EspR is a bacterial nucleoid-associated protein, and the designs here are variants of an 82-residue minibinder against it.

Target sequence: MSKTFAARLNRLFDTVYPPGRGPHTSAEVIGALKAEGVTMSAPYLSQLRSGNRTNPSATTMTALANFFRIKPAYFTDDEYYEKLDKELTWLASMRDEGVRRIAARTVGLSQESQQDLAQKVDELRRRENLDG

Starting binder sequence: NNDDDEEEEEEELEKLKEEVAELIKTPEGQKELLKILRKALGLDEDGEFPNPSIGEYFMEMVQADPKMKSDFIEIIAKAMAQ

A model of the two together, with the target as the first chain:
């Protein structure tokens, strides 16, 4: 499974953050959790994010999930994880102006034409050695 | 008469952009616009969000970034014109 707890947690840091700034820092997360009565040390969170610590308690998972405003099932249920990860991919892609411009030009095409476009995009990515 | 038809389509698109800009101002309108966006981009065939906060994060970005807001309005208006 390529979806370790560390990988799922870092995915949230990388994709879920307020506008006009970059990703949340670990210090921000720790501070927010402390304000809600949950203590988490900086070394412990660092170990969770590096994968050096792999079995956080349900309390820890719930606190982290609440910070990002997602369900704890994201960490424990593979089917829910896969559904939410598609949404996170979409959220991340919409930050890119070029992606939004292509989206605007794609709207209104038939489903068949959109599939043809997707195949051509895949060909370009292979030509540029981006999926390899 | 192709010039007349094209002018009418451009006027309709601009009117739709104005409607979208009004809908963005309310949470209820934002939810409807997100449904339109997801359908237009082929992202959600079942209509249920696994977690509503993702759409909320996206709308926060749209409201904070004028380029993104303009792009969002254009995408939705084009989808509504279809």
């Amino acid at each position: 499974m390529s979806k370790t707890f560390a990988a799922r947690l870092n995915r949230l840091f990388d994709t879920v953050y307020p506008p006009g700034r970059g990703p949340h820092t670990s210090a921000e997360v720790i501070g927010a959790l402390k304000a809600e009565g949950v203590t988490m040390s900086a070394p412990y969170l660092s170990q969770l994010r590096s994968g050096n610590r792999t079995n956080p308690s349900a309390t820890t998972m719930t606190a982290l999930a609440n910070f990002f405003r997602i369900k704890p099932a994201y960490f424990t249920d593979d089917e829910y994880y896969e559904k939410l990860d598609k949404e996170l991919t979409w959220l991340a892609s919409m930050r890119d102006e070029g992606v939004r411009r292509i989206a605007a030009r794609t709207v209104g095409l038939s489903q068949e034409s959109q599939q043809d476009l997707a195949q051509k995009v895949d060909e370009l990515r292979r030509r540029e050695n981006l999926d390899g | 008469n192709n010039d007349d038809d094209e002018e009418e389509e451009e006027e309709e698109l601009e009117k739709l952009k104005e409607e979208v800009a009004e809908l963005i101002k309310t949470p209820e309108g934002q939810k409807e616009l997100l449904k339109i966006l997801r359908k237009a981009l082929g992202l959600d065939e079942d209509g249920e969000f696994p977690n509503p906060s993702i759409g909320e994060y996206f709308m926060e970005m749209v409201q904070a970034d004028p380029k993104m807001k303009s792009d969002f309005i254009e995408i939705i208006a084009k989808a509504m014109a279809q």

The site is largely helical, running from target Y80 through W90 and M94 to A104, and is flanked by loops bearing P19 and R69. The binder meets it with helices 2, 3 and 4 and the loop before helix 3. All structures and binding effects described here are computed, not measured.

## Variant 1: E74D

Binder E74, in helix 4, only grazes target A104. Upon E74D, the complex is predicted to form about as readily as with the starting design, which remains the current lead. The shorter aspartate makes no persistent contact, suggesting that this position contributes little.

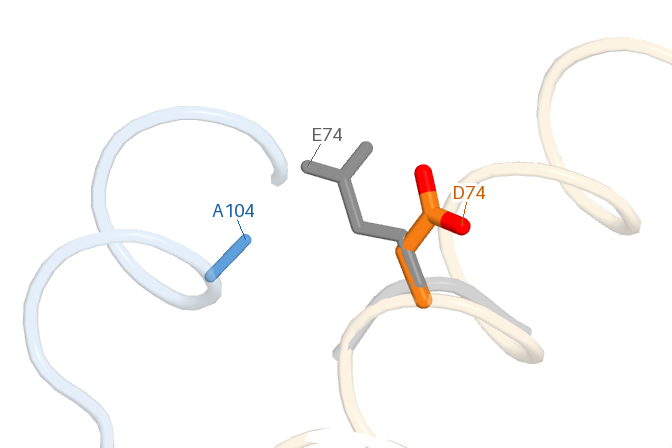
E74D beside target A104, with the old side chain gray, the new one orange and target residues blue, as in all close-ups. In every panel, a dashed line is a polar contact in that particular model; the text counts only contacts that most of the models share.

## Variant 2: M61D

Binder M61, in helix 3, rests against target P19, L91 and R95. Predicted binding after M61D is stronger, and this variant becomes the current lead. D61 gives up the packing and forms a salt bridge with target R95. Pairing with that positive charge probably outweighs both the lost packing and the hydrogen bonds lost at binder P50 and N51.

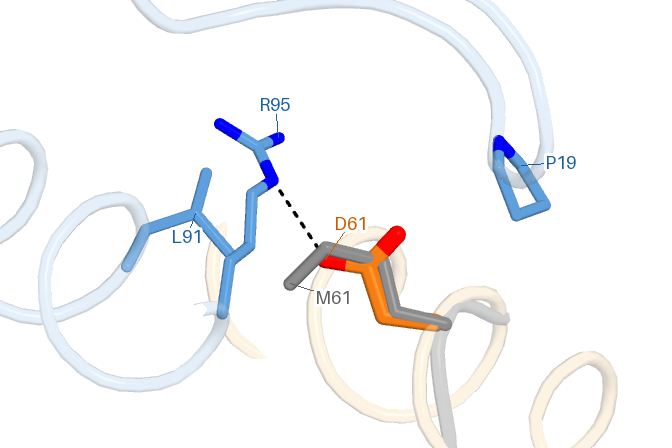
M61D with target P19, L91 and R95.

## Variant 3: L37H/F49L/P50I/N51D

Binder L37, in helix 2, lies against target W90. In the binder loop, F49 touches target E87 and W90, P50 touches E87, and N51 hydrogen-bonds to Y80. The predicted effect of the four replacements is improved engagement, and all are carried forward in the current lead.

H37 hydrogen-bonds to target W90 and reaches M94, while L49 keeps the contacts of the phenylalanine. I50 spreads across target Y80, K83, L84 and E87. D51 retains the Y80 bond, packs against I70 and L84, and bonds to the K71 backbone. The backbones of I50 and D51 both hydrogen-bond to target E87, which loses its salt bridge to binder R38. A better-seated loop may explain the gain, although no replacement can be credited alone.

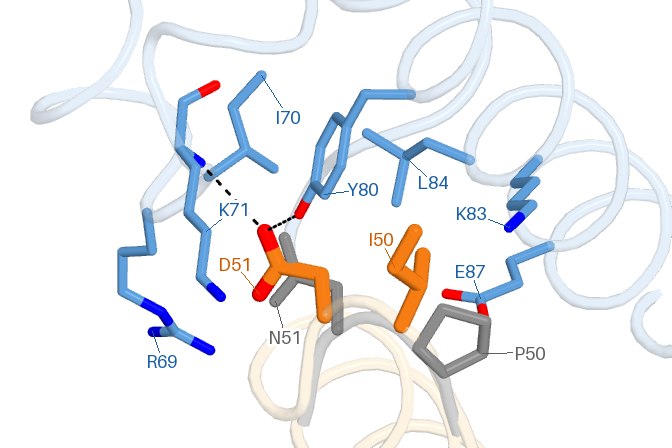
P50I and N51D with target I70, K71, Y80, K83, L84 and E87.

## Variant 4: L34M/L41Q/I50L/E56V

In binder helix 2, L34 contacts target W90, and L41 contacts M94 and A103. Binder I50 covers the target's Y80–E87 stretch, and E56, in helix 3, grazes R69. With these replacements, the binder is expected to bind far worse than the current lead. No reliable pose emerges, so contacts cannot explain the loss. A polar glutamine facing nonpolar M94 and A103 is one possible cause.

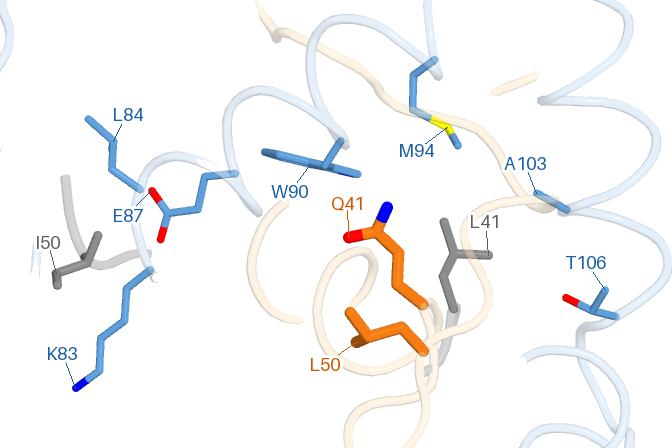
I50L and L41Q, overlaid on the earlier design's pose, with target L84, E87, M94 and A103.

## Variant 5: D61M

Binder D61 pairs with target R95. When D61M is modeled, the complex is destabilized, so aspartate stays. Methionine packs against target L91 and R95 but cannot form the salt bridge. This agrees with variant 2 and suggests that methionine's packing is a poor substitute for a polar interaction here.

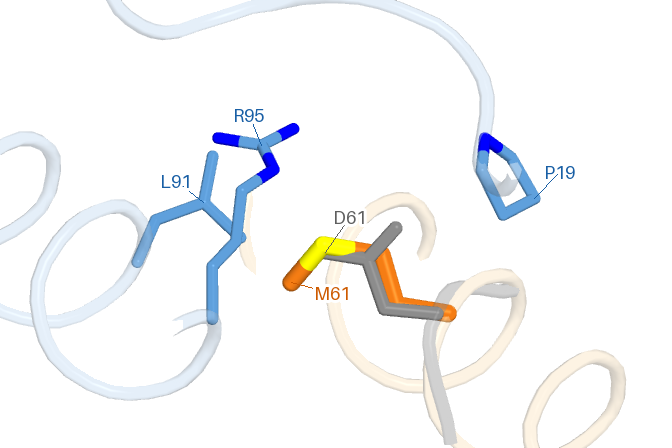
D61M with target P19, L91 and R95.

## Variant 6: I54H

Binder I54, in helix 3, nestles among target L84, E87, L88, W90 and L91. The I54H variant, set against the current lead, is predicted to be a far weaker binder, and it cannot be placed on the target with confidence. A rigid, polar imidazole probably fits poorly in this leucine-lined pocket.

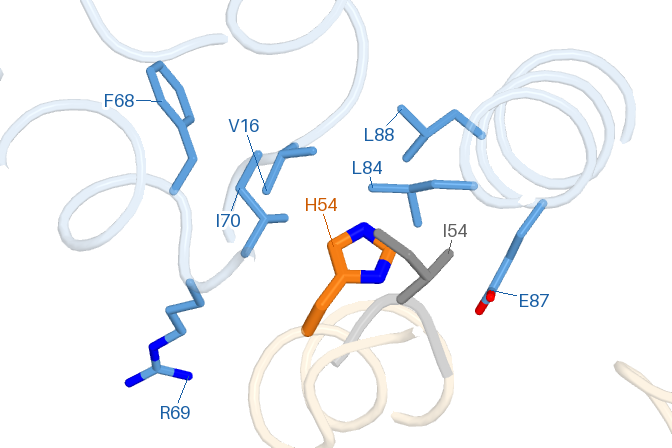
I54H with target F68, I70, L84, E87 and L88.

## Variant 7: H37L/R38F/I50S/D51E

Binder H37 and R38 both contact target W90, while I50 and D51 hold the loop against target I70, K71 and the Y80–E87 stretch. Upon these replacements, the complex is predicted to form less readily, and none is kept.

L37 and F38 still touch target W90, but the hydrogen bond to it disappears. S50 bonds to target E87 without isoleucine's broad packing, and E51 keeps the Y80 bond but loses those to K71 and E87. Looser contact at both the loop and W90 may account for the decline.

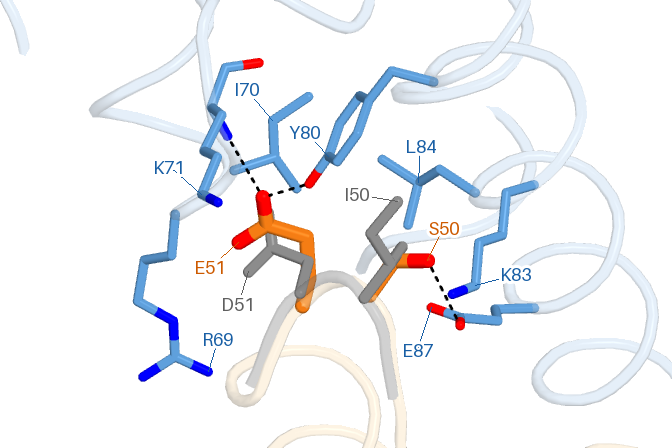
I50S and D51E with target I70, K71, Y80, K83, L84 and E87.

## Variant 8: E56D

Binder E56 makes only glancing contact with target R69. Computed binding after E56D is about the same, and the current lead stands. Aspartate has no lasting contact with the target, so the glutamate was probably adding little.

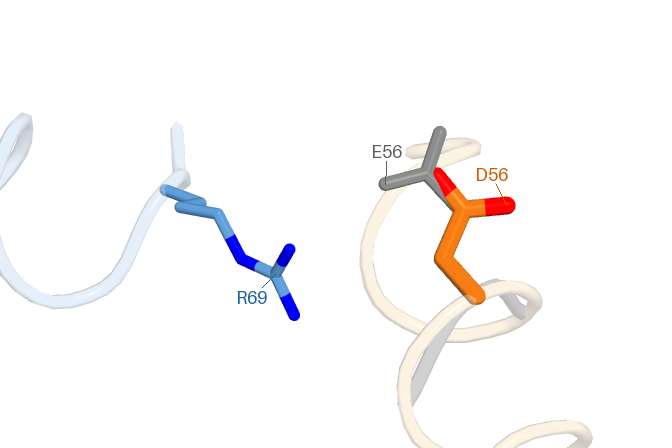
E56D beside target R69.

## Variant 9: L34G/L49K/Y57W/F58Y

Binder L34 and L49 touch target W90, and L49 also meets E87. In helix 3, Y57 lies against target V16, F68, R69 and L91 and hydrogen-bonds to the F68 backbone, while F58 covers W90, L91 and M94. The predicted effect is greatly reduced engagement, and the set is discarded. With no dependable pose, the cause is uncertain. Glycine may weaken helix 2, and the larger aromatic side chains may crowd the center of the interface.

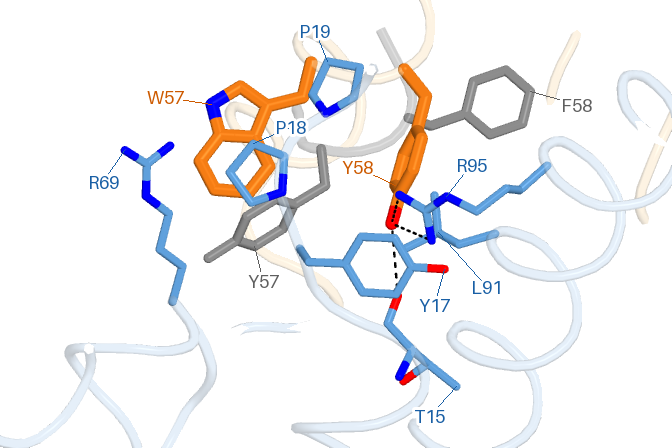
Y57W and F58Y with target Y17, P19, R69, L91 and R95.

## Variant 10: D61W

Binder D61 forms the salt bridge to target R95. With D61W in place, the binder is expected to bind about equally well, and the current lead keeps aspartate. Tryptophan packs against target Y17, P18, P19 and R95 and hydrogen-bonds to the Y17 backbone. These contacts apparently offset the lost salt bridge. Charge is therefore not required in the models, and aspartate and tryptophan each supply a polar interaction that methionine lacks.

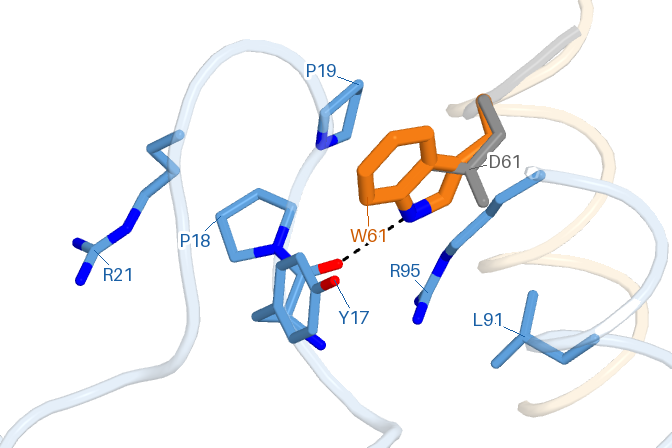
D61W with target Y17, P18, P19 and R95.

## Variant 11: L43V

Binder L43, in the loop after helix 2, leans on target W90. When L43V is modeled, the complex is essentially unaffected, and leucine is retained. Valine still reaches W90, so a smaller nonpolar side chain seems sufficient.

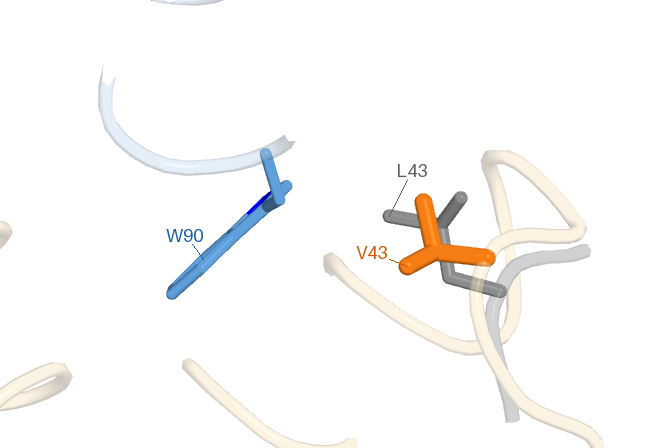
L43V beside target W90.

## Variant 12: E56I

Binder E56 sits at the fringe of target R69. The E56I variant is predicted to be roughly equivalent to the current lead and does not displace it. Isoleucine also just brushes R69, implying that a negative charge is unnecessary here. Binder A40 loses a backbone hydrogen bond to target Q114, and binder K78 gains a bond to the A104 backbone.

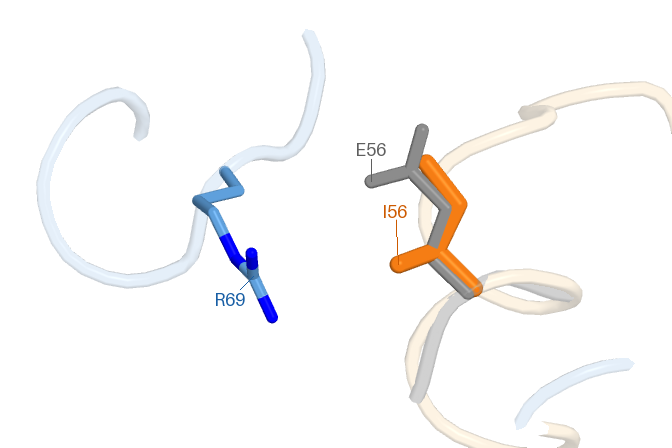
E56I beside target R69.

## Variant 13: L49D/F58I/I75W/K78L

Binder L49 contacts target E87 and W90, and F58 contacts W90, L91 and M94. In helix 4, I75 meets target A103 and A104, and K78 meets V107. Upon these replacements, the complex is predicted to form far less readily, and the current lead is unchanged.

D49 loses target W90 and only skims E87, whose charge may repel it. I58 no longer reaches target M94, and neither do binder H37 and L41. W75 adds V107 packing and a bond to the A103 backbone, while L78 shifts to A104. Losses around W90 and M94 probably outweigh the new contacts, though the replacements are not tested separately.

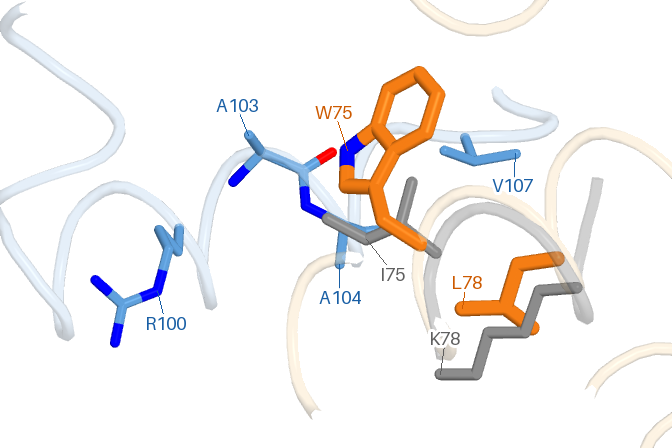
I75W and K78L with target R100, A103, A104 and V107.

## Variant 14: E60L

Binder E60, in helix 3, touches target P19 and forms a salt bridge with R69. Predicted binding after E60L is about the same, so glutamate remains. Leucine preserves the P19 contact without the charge pair, suggesting that this salt bridge is dispensable.

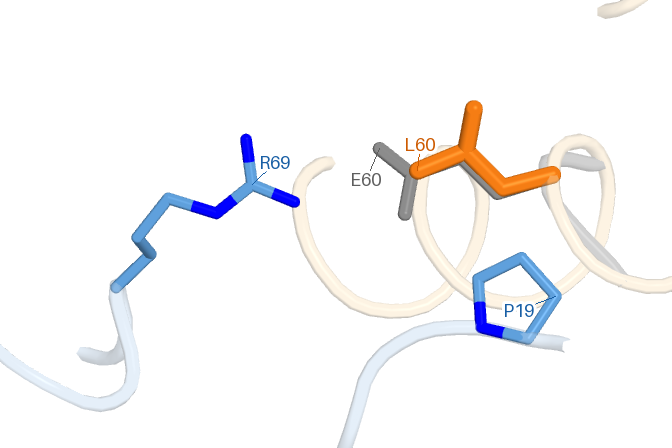
E60L with target P19 and R69.

## Variant 15: L34W/L43M/I54T/K67Q

Binder L34 and L43 flank target W90, I54 fills the leucine-lined pocket, and K67, in helix 4, pairs with target E97. The predicted effect is reduced engagement, and the replacements are not adopted.

W34 and M43 keep their W90 contacts. T54 hydrogen-bonds to target E87 but loses L84, L88, W90 and L91, and Q67 forfeits the salt bridge. An underfilled pocket would be consistent with variant 6, although the lost charge pair may also contribute.

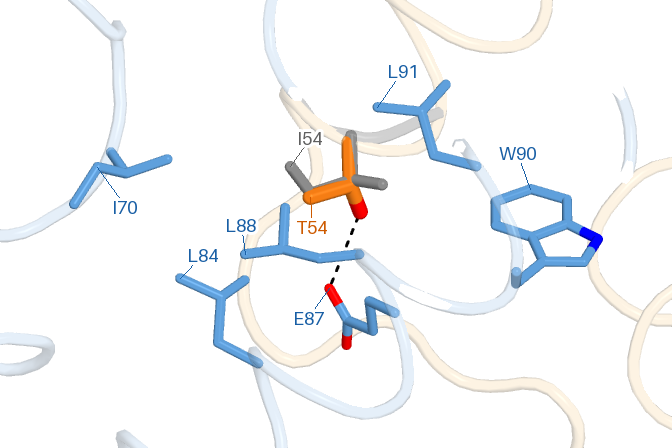
I54T with target L84, E87, L88, W90 and L91.

## Variant 16: R38L/L41M/E60R/D61N

Binder R38 contacts target W90, and L41 contacts M94 and A103. Binder E60 and D61 pair with target R69 and R95, respectively. With these replacements, the binder is expected to bind far worse, and the set is dropped. The pose shifts, leaving none of the new side chains in sustained contact with the target. Removing both acids while adding an arginine may make helix 3 a poor match for the target's arginines.

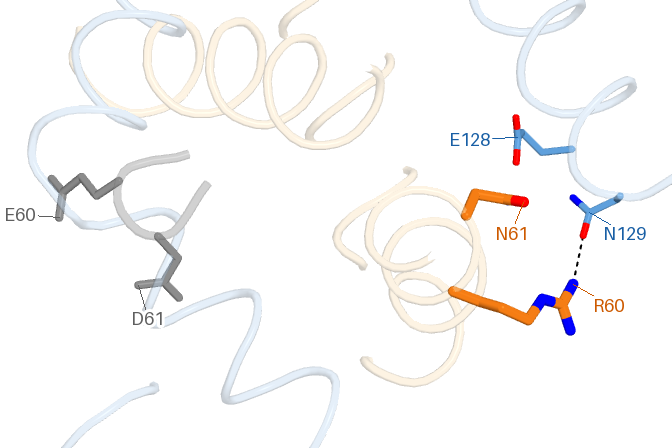
E60R and D61N, with the previous binder overlaid on the new pose, near target E128 and N129.

## Overall design and target preferences

The best design is variant 3, which carries L37H/F49L/P50I/N51D/M61D. It is predicted to bind far better than the starting design, and its interface is modeled with confidence.

Final binder sequence: NNDDDEEEEEEELEKLKEEVAELIKTPEGQKELLKIHRKALGLDEDGELIDPSIGEYFMEDVQADPKMKSDFIEIIAKAMAQ

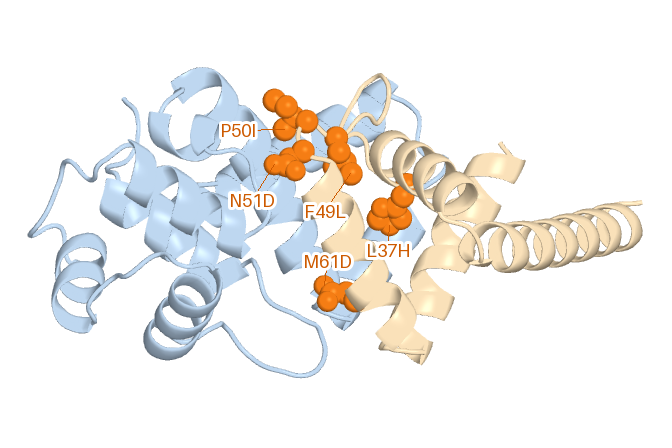
The final complex, with the target pale blue, the binder pale orange and side chains that differ from the start as orange spheres.

The predictions favor a nonpolar core against target L84, L88, W90, L91 and M94. Binder position 54 is best served, among the residues tried, by isoleucine, with Y57 and F58 alongside and leucines at 41 and 49. They also favor H37 bonded to target W90, a broadly packing I50, and D51 hydrogen-bonded to target K71, Y80 and E87. Apart from position 54, these preferences rest on combined replacements.

At binder position 61, the models prefer a side chain that makes a polar contact, either aspartate to target R95 or tryptophan to the Y17 backbone. Binder positions 43, 56, 60 and 74 tolerate the single replacements tried. The predictions argue against histidine at 54 and methionine at 61 and, less certainly, against polar replacements at 41, 49, 50 and 54 or positive charge facing the target's arginines.